# A minibinder against Vibrio TfoX/Sxy

A cysteine on one helix of the target, a TfoX/Sxy family DNA transformation protein from Vibrio, sat where the first two helices of a 68-residue minibinder came together. Acidic residues lay to one side of it and mostly nonpolar ones to the other. The structures described here were predicted, and the changes in binding were computed from them rather than measured.

Target sequence: MNKEFLNQCLNLLKRVGEAKYITLFGSYGVFINGNLIGKVIHDDFYVKADEELISFFLHRGISPYCYYKCNGHVVTNYYPVDVDDTKYFFELIHKVMISCESEKLVLSKKVTRFKDLQNLRLSTEKLLLKAGINDVDKLRLVGSVSACLAINQVHNIEINEQFLLSIEGAIRGVHWSTFSQGIRSELWLEYVDARSCIDVVLRCSDCVE

Starting binder: SMKRAFELILERLKDRIPERKVRVVRSIFNFFMLMIKPPKTRREATREYKKVNAMLQKELAAWRAANQ

In silico complex, binder last:
């Protein structure tokens, strides 16, 4: 671990805000105004990248920090940045700070909403997580029908109307039994149509390439 | 290709009312973005979302015009 380099990074970051660090196993976690924005790993500084920054780095041929642990290879969302290119460094730090504020808002809602959702059982939460739907905002973004399509695909289970309605009710914050027959029918038919289309598309080799 | 997939989807939904088509295509798109071809960045996701929304609005507008 390189304490001198850490101090160099902290001195630069003090221009942006209240810079702090914590000692981690094999690295230093670096914070600005209470947000984890990066790490010092060995002699290099890494920024925490959101999806936009990940694409930015990958298009420039910059690979993320990776390591091995007991049962596999871990690809992180931390990307190296040359601290000596100060204009570039500060531009990236600004983008990371905006990303961290957005993530903080999502995380706050996630912690509250999962335990407050109606209709959802622990088993349903596990199905959603395995299908890549890891918070309430993502569930709202993709919708109940897409969530059920993903669950059907990942777990190979048949979706019934009540299950679909329970997820839609969780999204809306109402008990599924309060939906009108019109809403129930329309939502179910949407799922049936979507599943039929997906079945055809997945069998077509031209479509999946 | 995604274009070929979209063509197959629209053909299978040709007899559906426009509102149902829009919802179904959006749900399939969200499924593809989640499971089949996830975007690598928020900007890529936003761009793809805007493309699909524009295409769906064009289909809805065409249907409205044909029914006047």
């Amino acid at each position: 671990m390189n304490k001198e380099f850490l101090n160099q990074c902290l001195n630069l970051l003090k221009r942006v805000g209240e810079a702090k660090y914590i000692t981690l196993f094999g690295s230093y976690g670096v914070f600005i105004n209470g947000n984890l924005i990066g790490k010092v790993i060995h002699d290099d500084f890494y920024v925490k990248a959101d999806e936009e920054l990940i694409s930015f780095f990958l298009h420039r041929g910059i690979s993320p920090y990776c390591y091995y642990k007991c049962n596999g290879h871990v690809v992180t969302n931390y990307y190296p940045v040359d601290v000596d290119d100060t204009k570039y460094f500060f531009e990236l730090i600004h983008k990371v700070m905006i990303s961290c504020e957005s993530e903080k808002l999502v995380l706050s809602k996630k912690v509250t909403r999962f335990k407050d959702l109606q209709n959802l059982r622990l088993s349903t939460e596990k199905l959603l997580l395995k299908a890549g739907i890891n918070d309430v905002d993502k569930l709202r973004l993709v919708g109940s029908v897409s969530a059920c399509l993903a669950i059907n695909q990942v777990h190979n289970i048949e979706i019934n109307e009540q299950f679909l309605l329970s997820i839609e009710g969780a999204i809306r914050g109402v008990h599924w039994s309060t939906f009108s027959q019109g809403i129930r029918s329309e939502l179910w038919l949407e799922y049936v149509d979507a599943r039929s289309c997906i079945d055809v598309v997945l069998r077509c080799s031209d479509c999946v390439e | 290709s995604m274009k070929r997939a979209f063509e197959l989807i629209l053909e299978r939904l040709k007899d559906r009312i426009p509102e149902r088509k829009v919802r179904v295509v959006r749900s399939i798109f969200n499924f593809f973005m989640l499971m089949i071809k996830p975007p690598k960045t928020r900007r890529e996701a936003t761009r793809e979302y805007k493309k699909v929304n524009a295409m769906l609005q064009k289909e809805l507008a065409a249907w409205r015009a044909a029914n006047q």

That cysteine was C197. Residues numbered above 68 belong to the target, and lower numbers to the binder unless stated otherwise. Each candidate was made from, and compared with, the incumbent, meaning the best design up to that point.

## The loop after helix 2 and the face of helix 1

K37E reversed the charge of a loop lysine that had no steady contact with the target. The prediction was that, if tested, it would come out far behind the incumbent. The altered binder could not be placed on the target with confidence, and the contacts did not explain why.

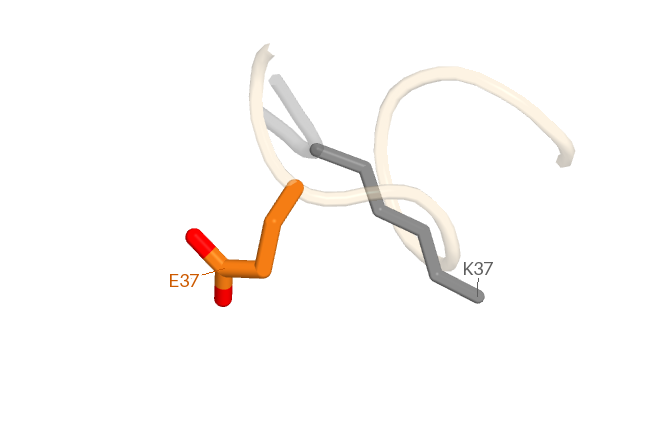
K37E laid onto the earlier design's pose, with the old side chain gray and the new one orange; target residues, blue in the close-ups, were too distant to be drawn here. Each close-up shows one of several predicted models, with close polar atoms joined by dashes; the discussion ignores those that don't recur across predictions.

R4K exchanged one basic residue for another in helix 1, where the arginine rested against C207. Grafting it onto the incumbent greatly loosened the modelled grip on the target. K4 made no lasting contact, so in this background the shorter side chain may have failed to reach C207.

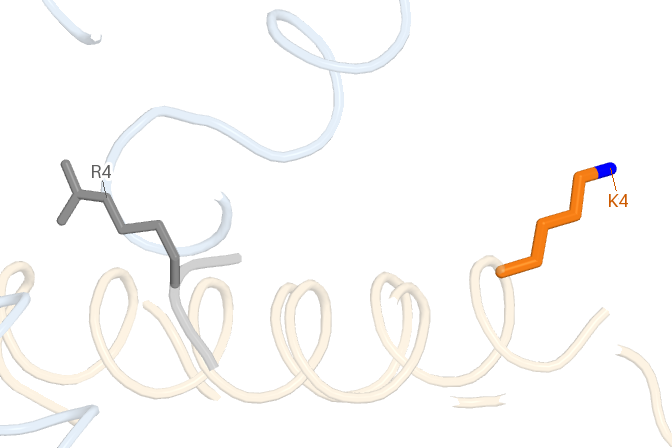
R4K, with the old binder laid onto the new pose and no target residue near enough to be drawn.

L13Y replaced a helix 1 leucine that lay against D193 and C197. In the model, this candidate behaved as a severely compromised binder. Y13 found no steady partner and the pose shifted, separating A5 from V201, L8 from C204 and I9 from C197. The ring probably fitted the leucine's space poorly and displaced the helix.

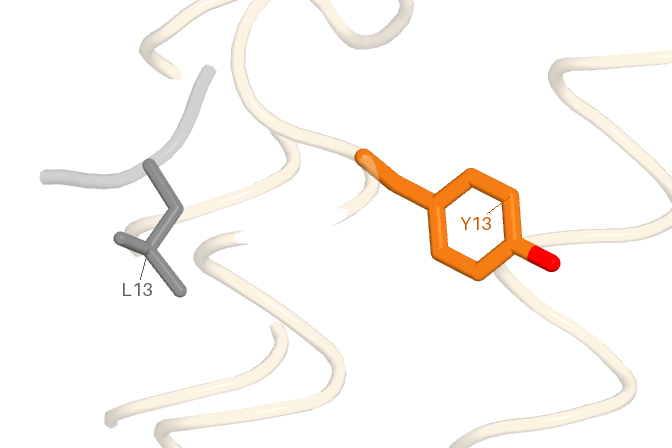
L13Y, with the old binder superposed on the new pose and no target residue within drawing range.

## Helix 2 beside L141 and V142

N30F+K37E+P39G was examined next. N30 touched V142 and hydrogen-bonded to its backbone, while the loop residues K37 and P39 had no steady target contacts. Predicted binding was enhanced, and the candidate became the incumbent with all three changes.

In a shifted pose, F30 covered L141 and V142, while E37 and G39 stayed off the target. R26 gained a hydrogen bond to the L141 backbone, F32 reached L202, and M35 reached Q153. An aromatic ring on two aliphatic side chains was a plausible source of the gain, but N30F was never tried alone. K37E, so damaging by itself, was tolerated in this company.

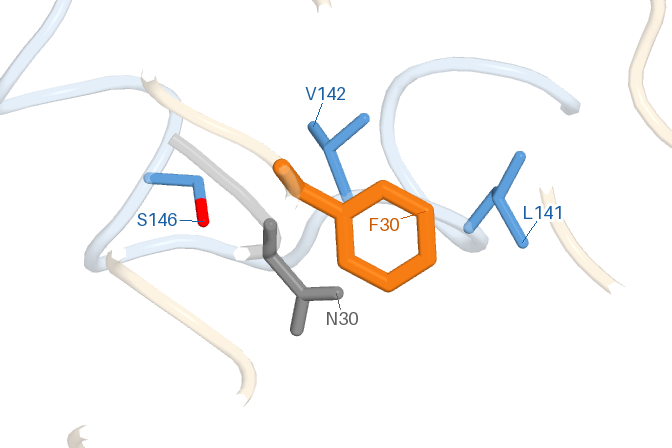
N30F beside target L141, V142 and S146, with the old binder laid onto the new pose.

## The N-terminal end and helix 3

S1A+R4L+L13S altered a serine that grazed D206 and C207, the arginine on C207, and the leucine on D193 and C197. Per the model, the combination probably lowered affinity a great deal. A1 brushed V201 and S205, L4 moved onto C204, and S13 held nothing steadily. R26 gained a hydrogen bond to the V142 backbone, but A5, I9 and R12 each lost a contact. Serine may have been too small and polar to seat helix 1, although its effect was not isolated.

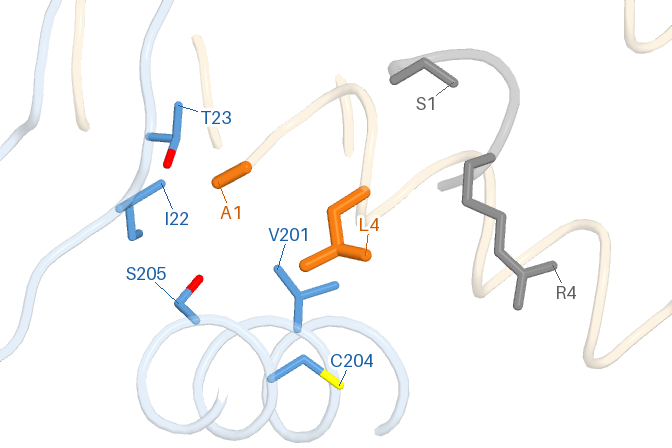
S1A and R4L with target I22, T23, V201, C204 and S205, the old binder overlaid on the new pose.

R4K+E7Q+R42A+N53H changed two contacting residues: R4, on C207, and R42 in helix 3, which formed a salt bridge with D137 and leaned on L141. E7 and N53 had no steady partners on the target. With these changes, the predicted affinity rose, and all four were carried forward.

K4 kept the C207 contact this time, and A42 only skimmed L141. R20 gained contact with E190 and K40 a backbone hydrogen bond to K138, while I28 left C197. No single change could take the credit, but the D137 salt bridge appeared dispensable, and the effect of R4K evidently depended on its background.

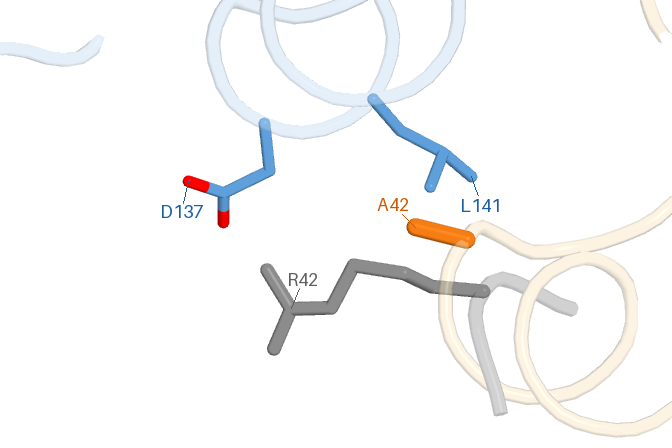
R42A beside target D137 and L141.

## The helix 2 face and its neighbours

R12N+F30N+F31Y+P38D involved four contacting residues. R12 hydrogen-bonded to S196 and lay along C197 and V200, F30 covered L141 and V142, F31 nestled among L149, A150, Q153 and I198, and the P38 backbone hydrogen-bonded to K138. If tested, this candidate was expected to finish far behind the incumbent. No reliable pose emerged, so its contacts could not be read. Adding polarity at two largely nonpolar patches while shortening residue 12 was a likely cause.

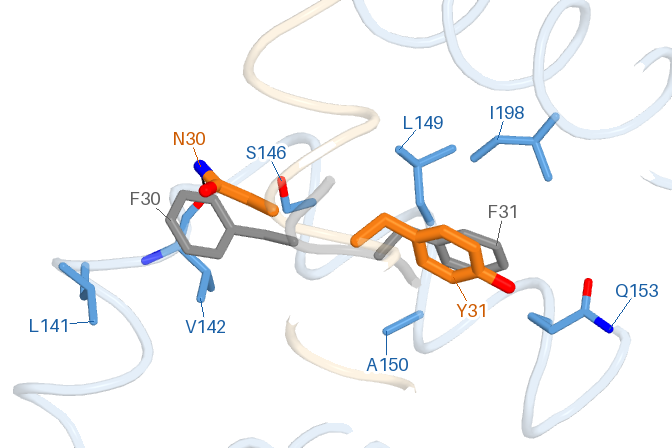
F31Y and F30N with target L141, V142, S146, L149, A150, Q153 and I198.

In S1G+V24L+L34Y, the original serine lightly touched D206 and C207, V24 sat against E190, D193 and A194, and L34 against I133 and V142. Grafting the set onto the incumbent loosened its predicted grip.

G1 made a backbone hydrogen bond with D206, L24 kept the valine's partners, and Y34 traded I133 for K138. A5, L8 and I28 gained contacts, but L13 and R16 lost their packing against D193, and R20 its salt bridge with E186. Extra bulk at position 24 may have pushed its neighbours off the acidic patch.

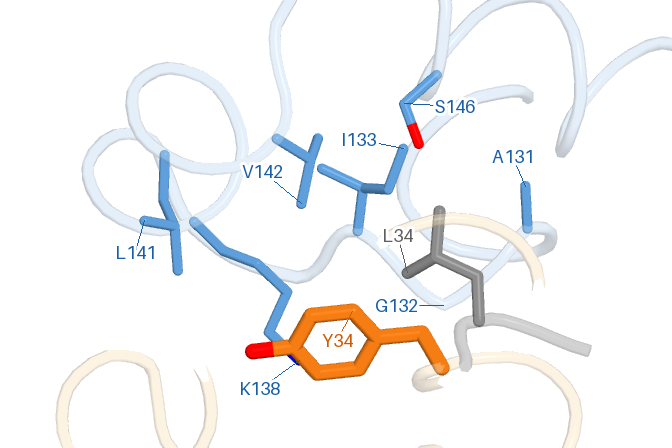
L34Y among target residues including I133, K138, L141 and V142.

## Around C197 and the rim at K138

L13F put a nonpolar ring in place of the leucine on D193 and C197. This candidate behaved as a much poorer binder in the prediction. F13 retained only C197, L8 came off C204, and R12 lost both S196 and V200. Taken with L13Y, this suggested that the difficulty lay in the ring's size and shape more than in tyrosine's hydroxyl.

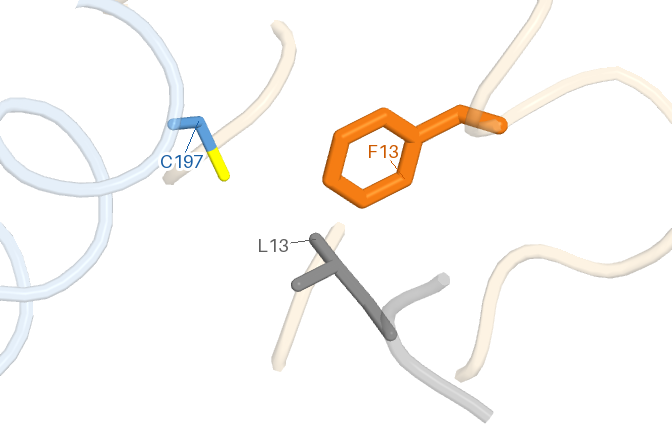
L13F beside target C197, with the old binder laid onto the new pose.

M33H was examined at the edge of helix 2, where methionine made glancing contact with K138 and V142. Computed binding was diminished. H33 grazed only K138, and the K40 backbone lost its hydrogen bond to that lysine, although A5 gained V201 and I28 gained C197. A flexible, nonpolar side chain may have suited this rim better, but the contacts offered no firm explanation.

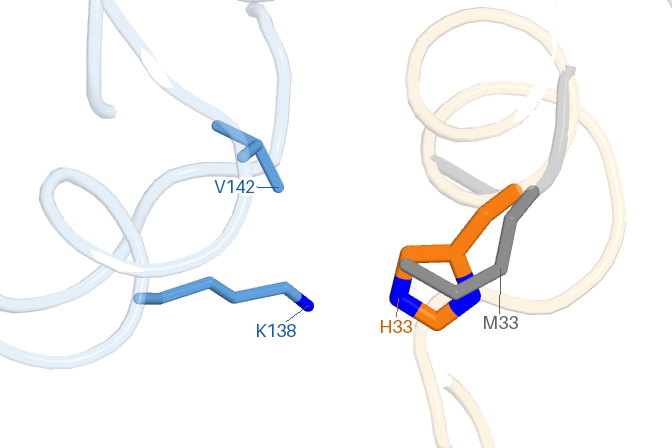
M33H near target K138 and V142, with the old binder superposed on the new pose.

K4F+R16H+I28W replaced the lysine on C207, the loop arginine salt-bridged to D193, and the helix 2 isoleucine on A194 and I198. According to the model, it probably lowered affinity.

F4 spread over C204, D206 and C207, and W28 touched A194, C197, I198 and V201 while hydrogen-bonding to the A194 backbone. However, H16 offered D193 a hydrogen bond in place of the salt bridge, L13 left C197, and R20 and V24 left E190. The large rings may have won their contacts at their neighbours' expense, and the lost charge could also have contributed.

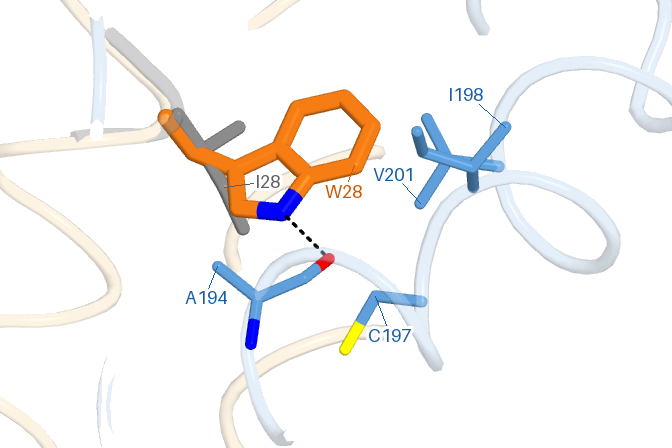
I28W with target A194, C197, I198 and V201, the old binder overlaid on the new pose.

S1M+A5F+R12V+V24N changed two residues in light contact, S1 near D206 and C207 and A5 near V201 and C207. It also removed R12 from S196, C197 and V200, and V24 from E190, D193 and A194. With this set, the modelled affinity fell sharply.

M1 had no steady partner, F5 skimmed V201 and S205, V12 touched V200 and V201, and N24 hydrogen-bonded to D193. I9 lost C197, and L13 and R16 no longer packed against D193. As in the V24L candidate, replacing the valine may have disturbed the fit around D193, though the loss of R12 could have mattered as much.

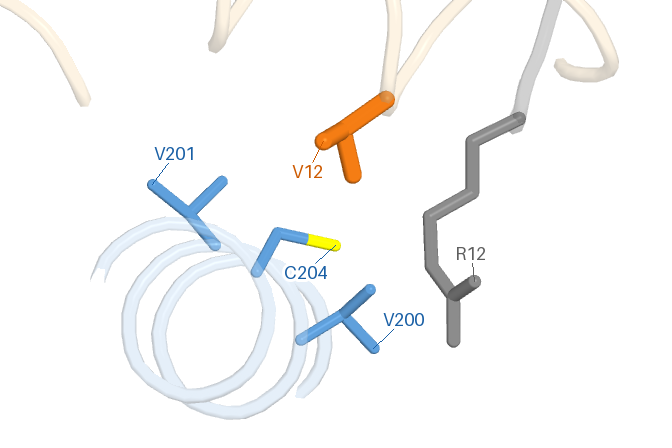
R12V with target V200, V201 and C204, the old binder laid onto the new pose.

## The periphery near the target's C-terminus

T41L replaced a helix 3 threonine that had no steady target contact. If tested, it was predicted to come out ahead of the incumbent, and it was carried forward. L41 made no steady contact either. A5 gained V201 and I28 gained C197, while the P38 and K40 backbones lost their hydrogen bonds to K138. The benefit was presumably indirect, perhaps through leucine's greater preference for helices. The two gained contacts could not explain it alone, since both had also appeared with M33H.

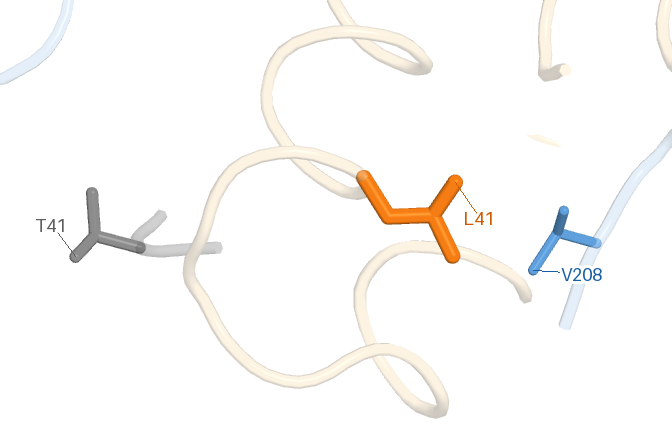
T41L and target V208, with the old binder superposed on the new pose.

K4L removed the charge from the side chain lying on C207. Grafting it onto the incumbent left the predicted grip about the same, and K4 was retained. L4 touched D206 and C207, and S1 gained a backbone hydrogen bond with C207. In this background, position 4 seemed to need only a stretch of hydrocarbon against C207, which either residue could supply.

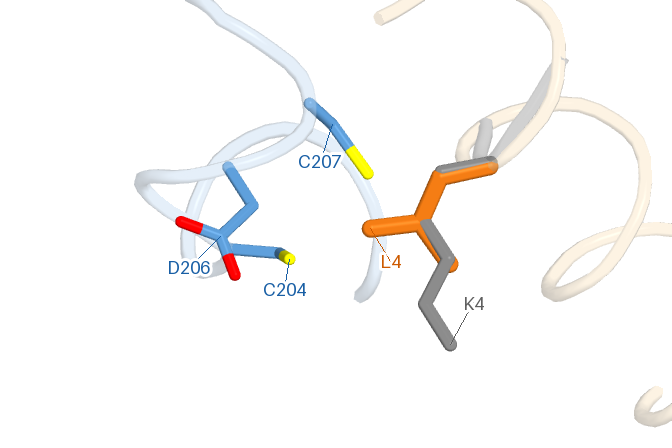
K4L with target C204, D206 and C207, the old binder overlaid on the new pose.

## The central packing and helix 3

V24A+F31V+F32I+L41M altered the valine on E190, D193 and A194 and the phenylalanine among L149, A150, Q153 and I198. F32 only brushed V201, and L41 had no steady contact. The candidate behaved as a badly compromised binder in the model.

A24 and I32 made no lasting contacts, and M41 grazed V208 and E209. V31 reached S146, L149 and I198 but not A150 or Q153. R12 also lost S196, I28 lost I198, and L34 lost V142. Shrinking three helix 2 side chains together probably left the interface underfilled.

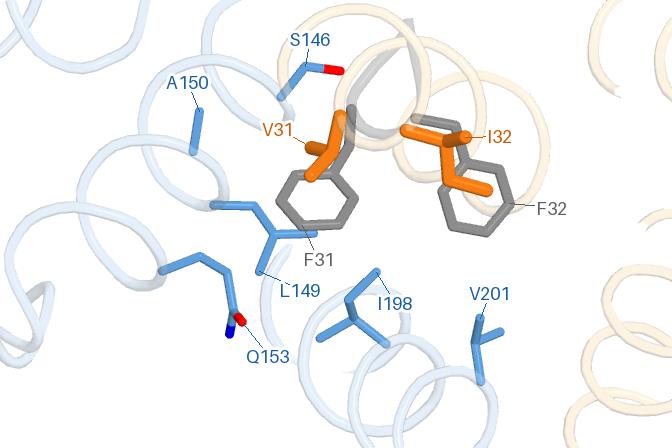
F31V and F32I with target S146, L149, A150, Q153, I198 and V201.

S1F+L13F+R43V was examined on the same incumbent, where S1 shared a backbone hydrogen bond with D206, L13 lay on D193 and C197, and R43 in helix 3 formed a salt bridge with target E51. Predicted binding was greatly diminished.

F1 rested on S205, and V43 had no steady partner. F13 kept both of the leucine's contacts, but the pose shifted, taking K4 off C207 and A5 off V201 and C207. This fitted the earlier signs that a ring at position 13 unseated helix 1, although the other two changes may have added to the loss.

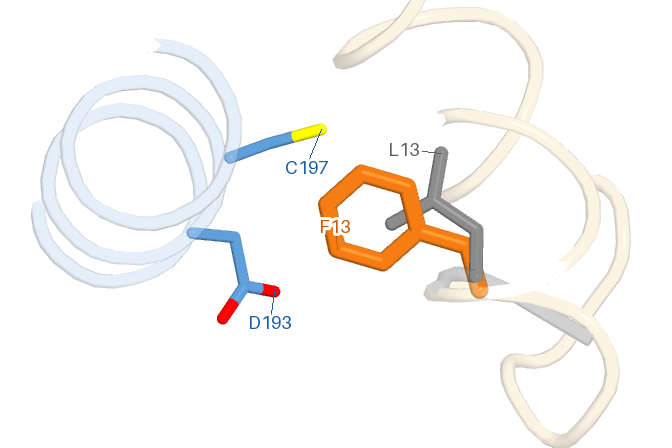
L13F beside target D193 and C197, with the old binder laid onto the new pose.

## The whole interface

The best design was the T41L candidate, which carried R4K+E7Q+N30F+K37E+P39G+T41L+R42A+N53H relative to the start. It was predicted to bind far better than the starting binder, and its interface was modelled with confidence.

Final binder: SMKKAFQLILERLKDRIPERKVRVVRSIFFFFMLMIEPGKLAREATREYKKVHAMLQKELAAWRAANQ

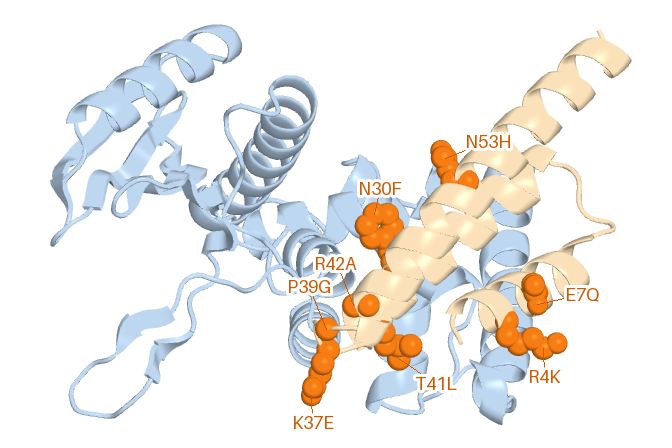
The final complex, with the target pale blue, the binder pale orange and the side chains that differ from the start shown as orange spheres.

The predictions favored compact aliphatic side chains along the target helix bearing C197: A5, L8, I9 and L13 from helix 1, and V24 and I28 from helix 2. The evidence was clearest for leucine at 13. Further along helix 2, they favored phenylalanine at 30 over L141 and V142 and at 31 among L149, A150, Q153 and I198, with the nonpolar L34 and M35 alongside. Arginines at 16, 20 and 23 met the acidic patch of E186, E190 and D193, while R12 hydrogen-bonded to S196 and R43 paired with target E51. Most of these preferences rested on combined changes or on contacts that were never varied.

The predictions argued against rings at 13 and histidine at 33. Less directly, they disfavored replacing V24, enlarging I28, shrinking F30 or F31 or making them polar, and removing R12 or R16. Changes at 4 and 37 depended on the surrounding sequence. Overall, the model favored side chains that kept both helices seated over those that gained contacts of their own while dislodging their neighbours.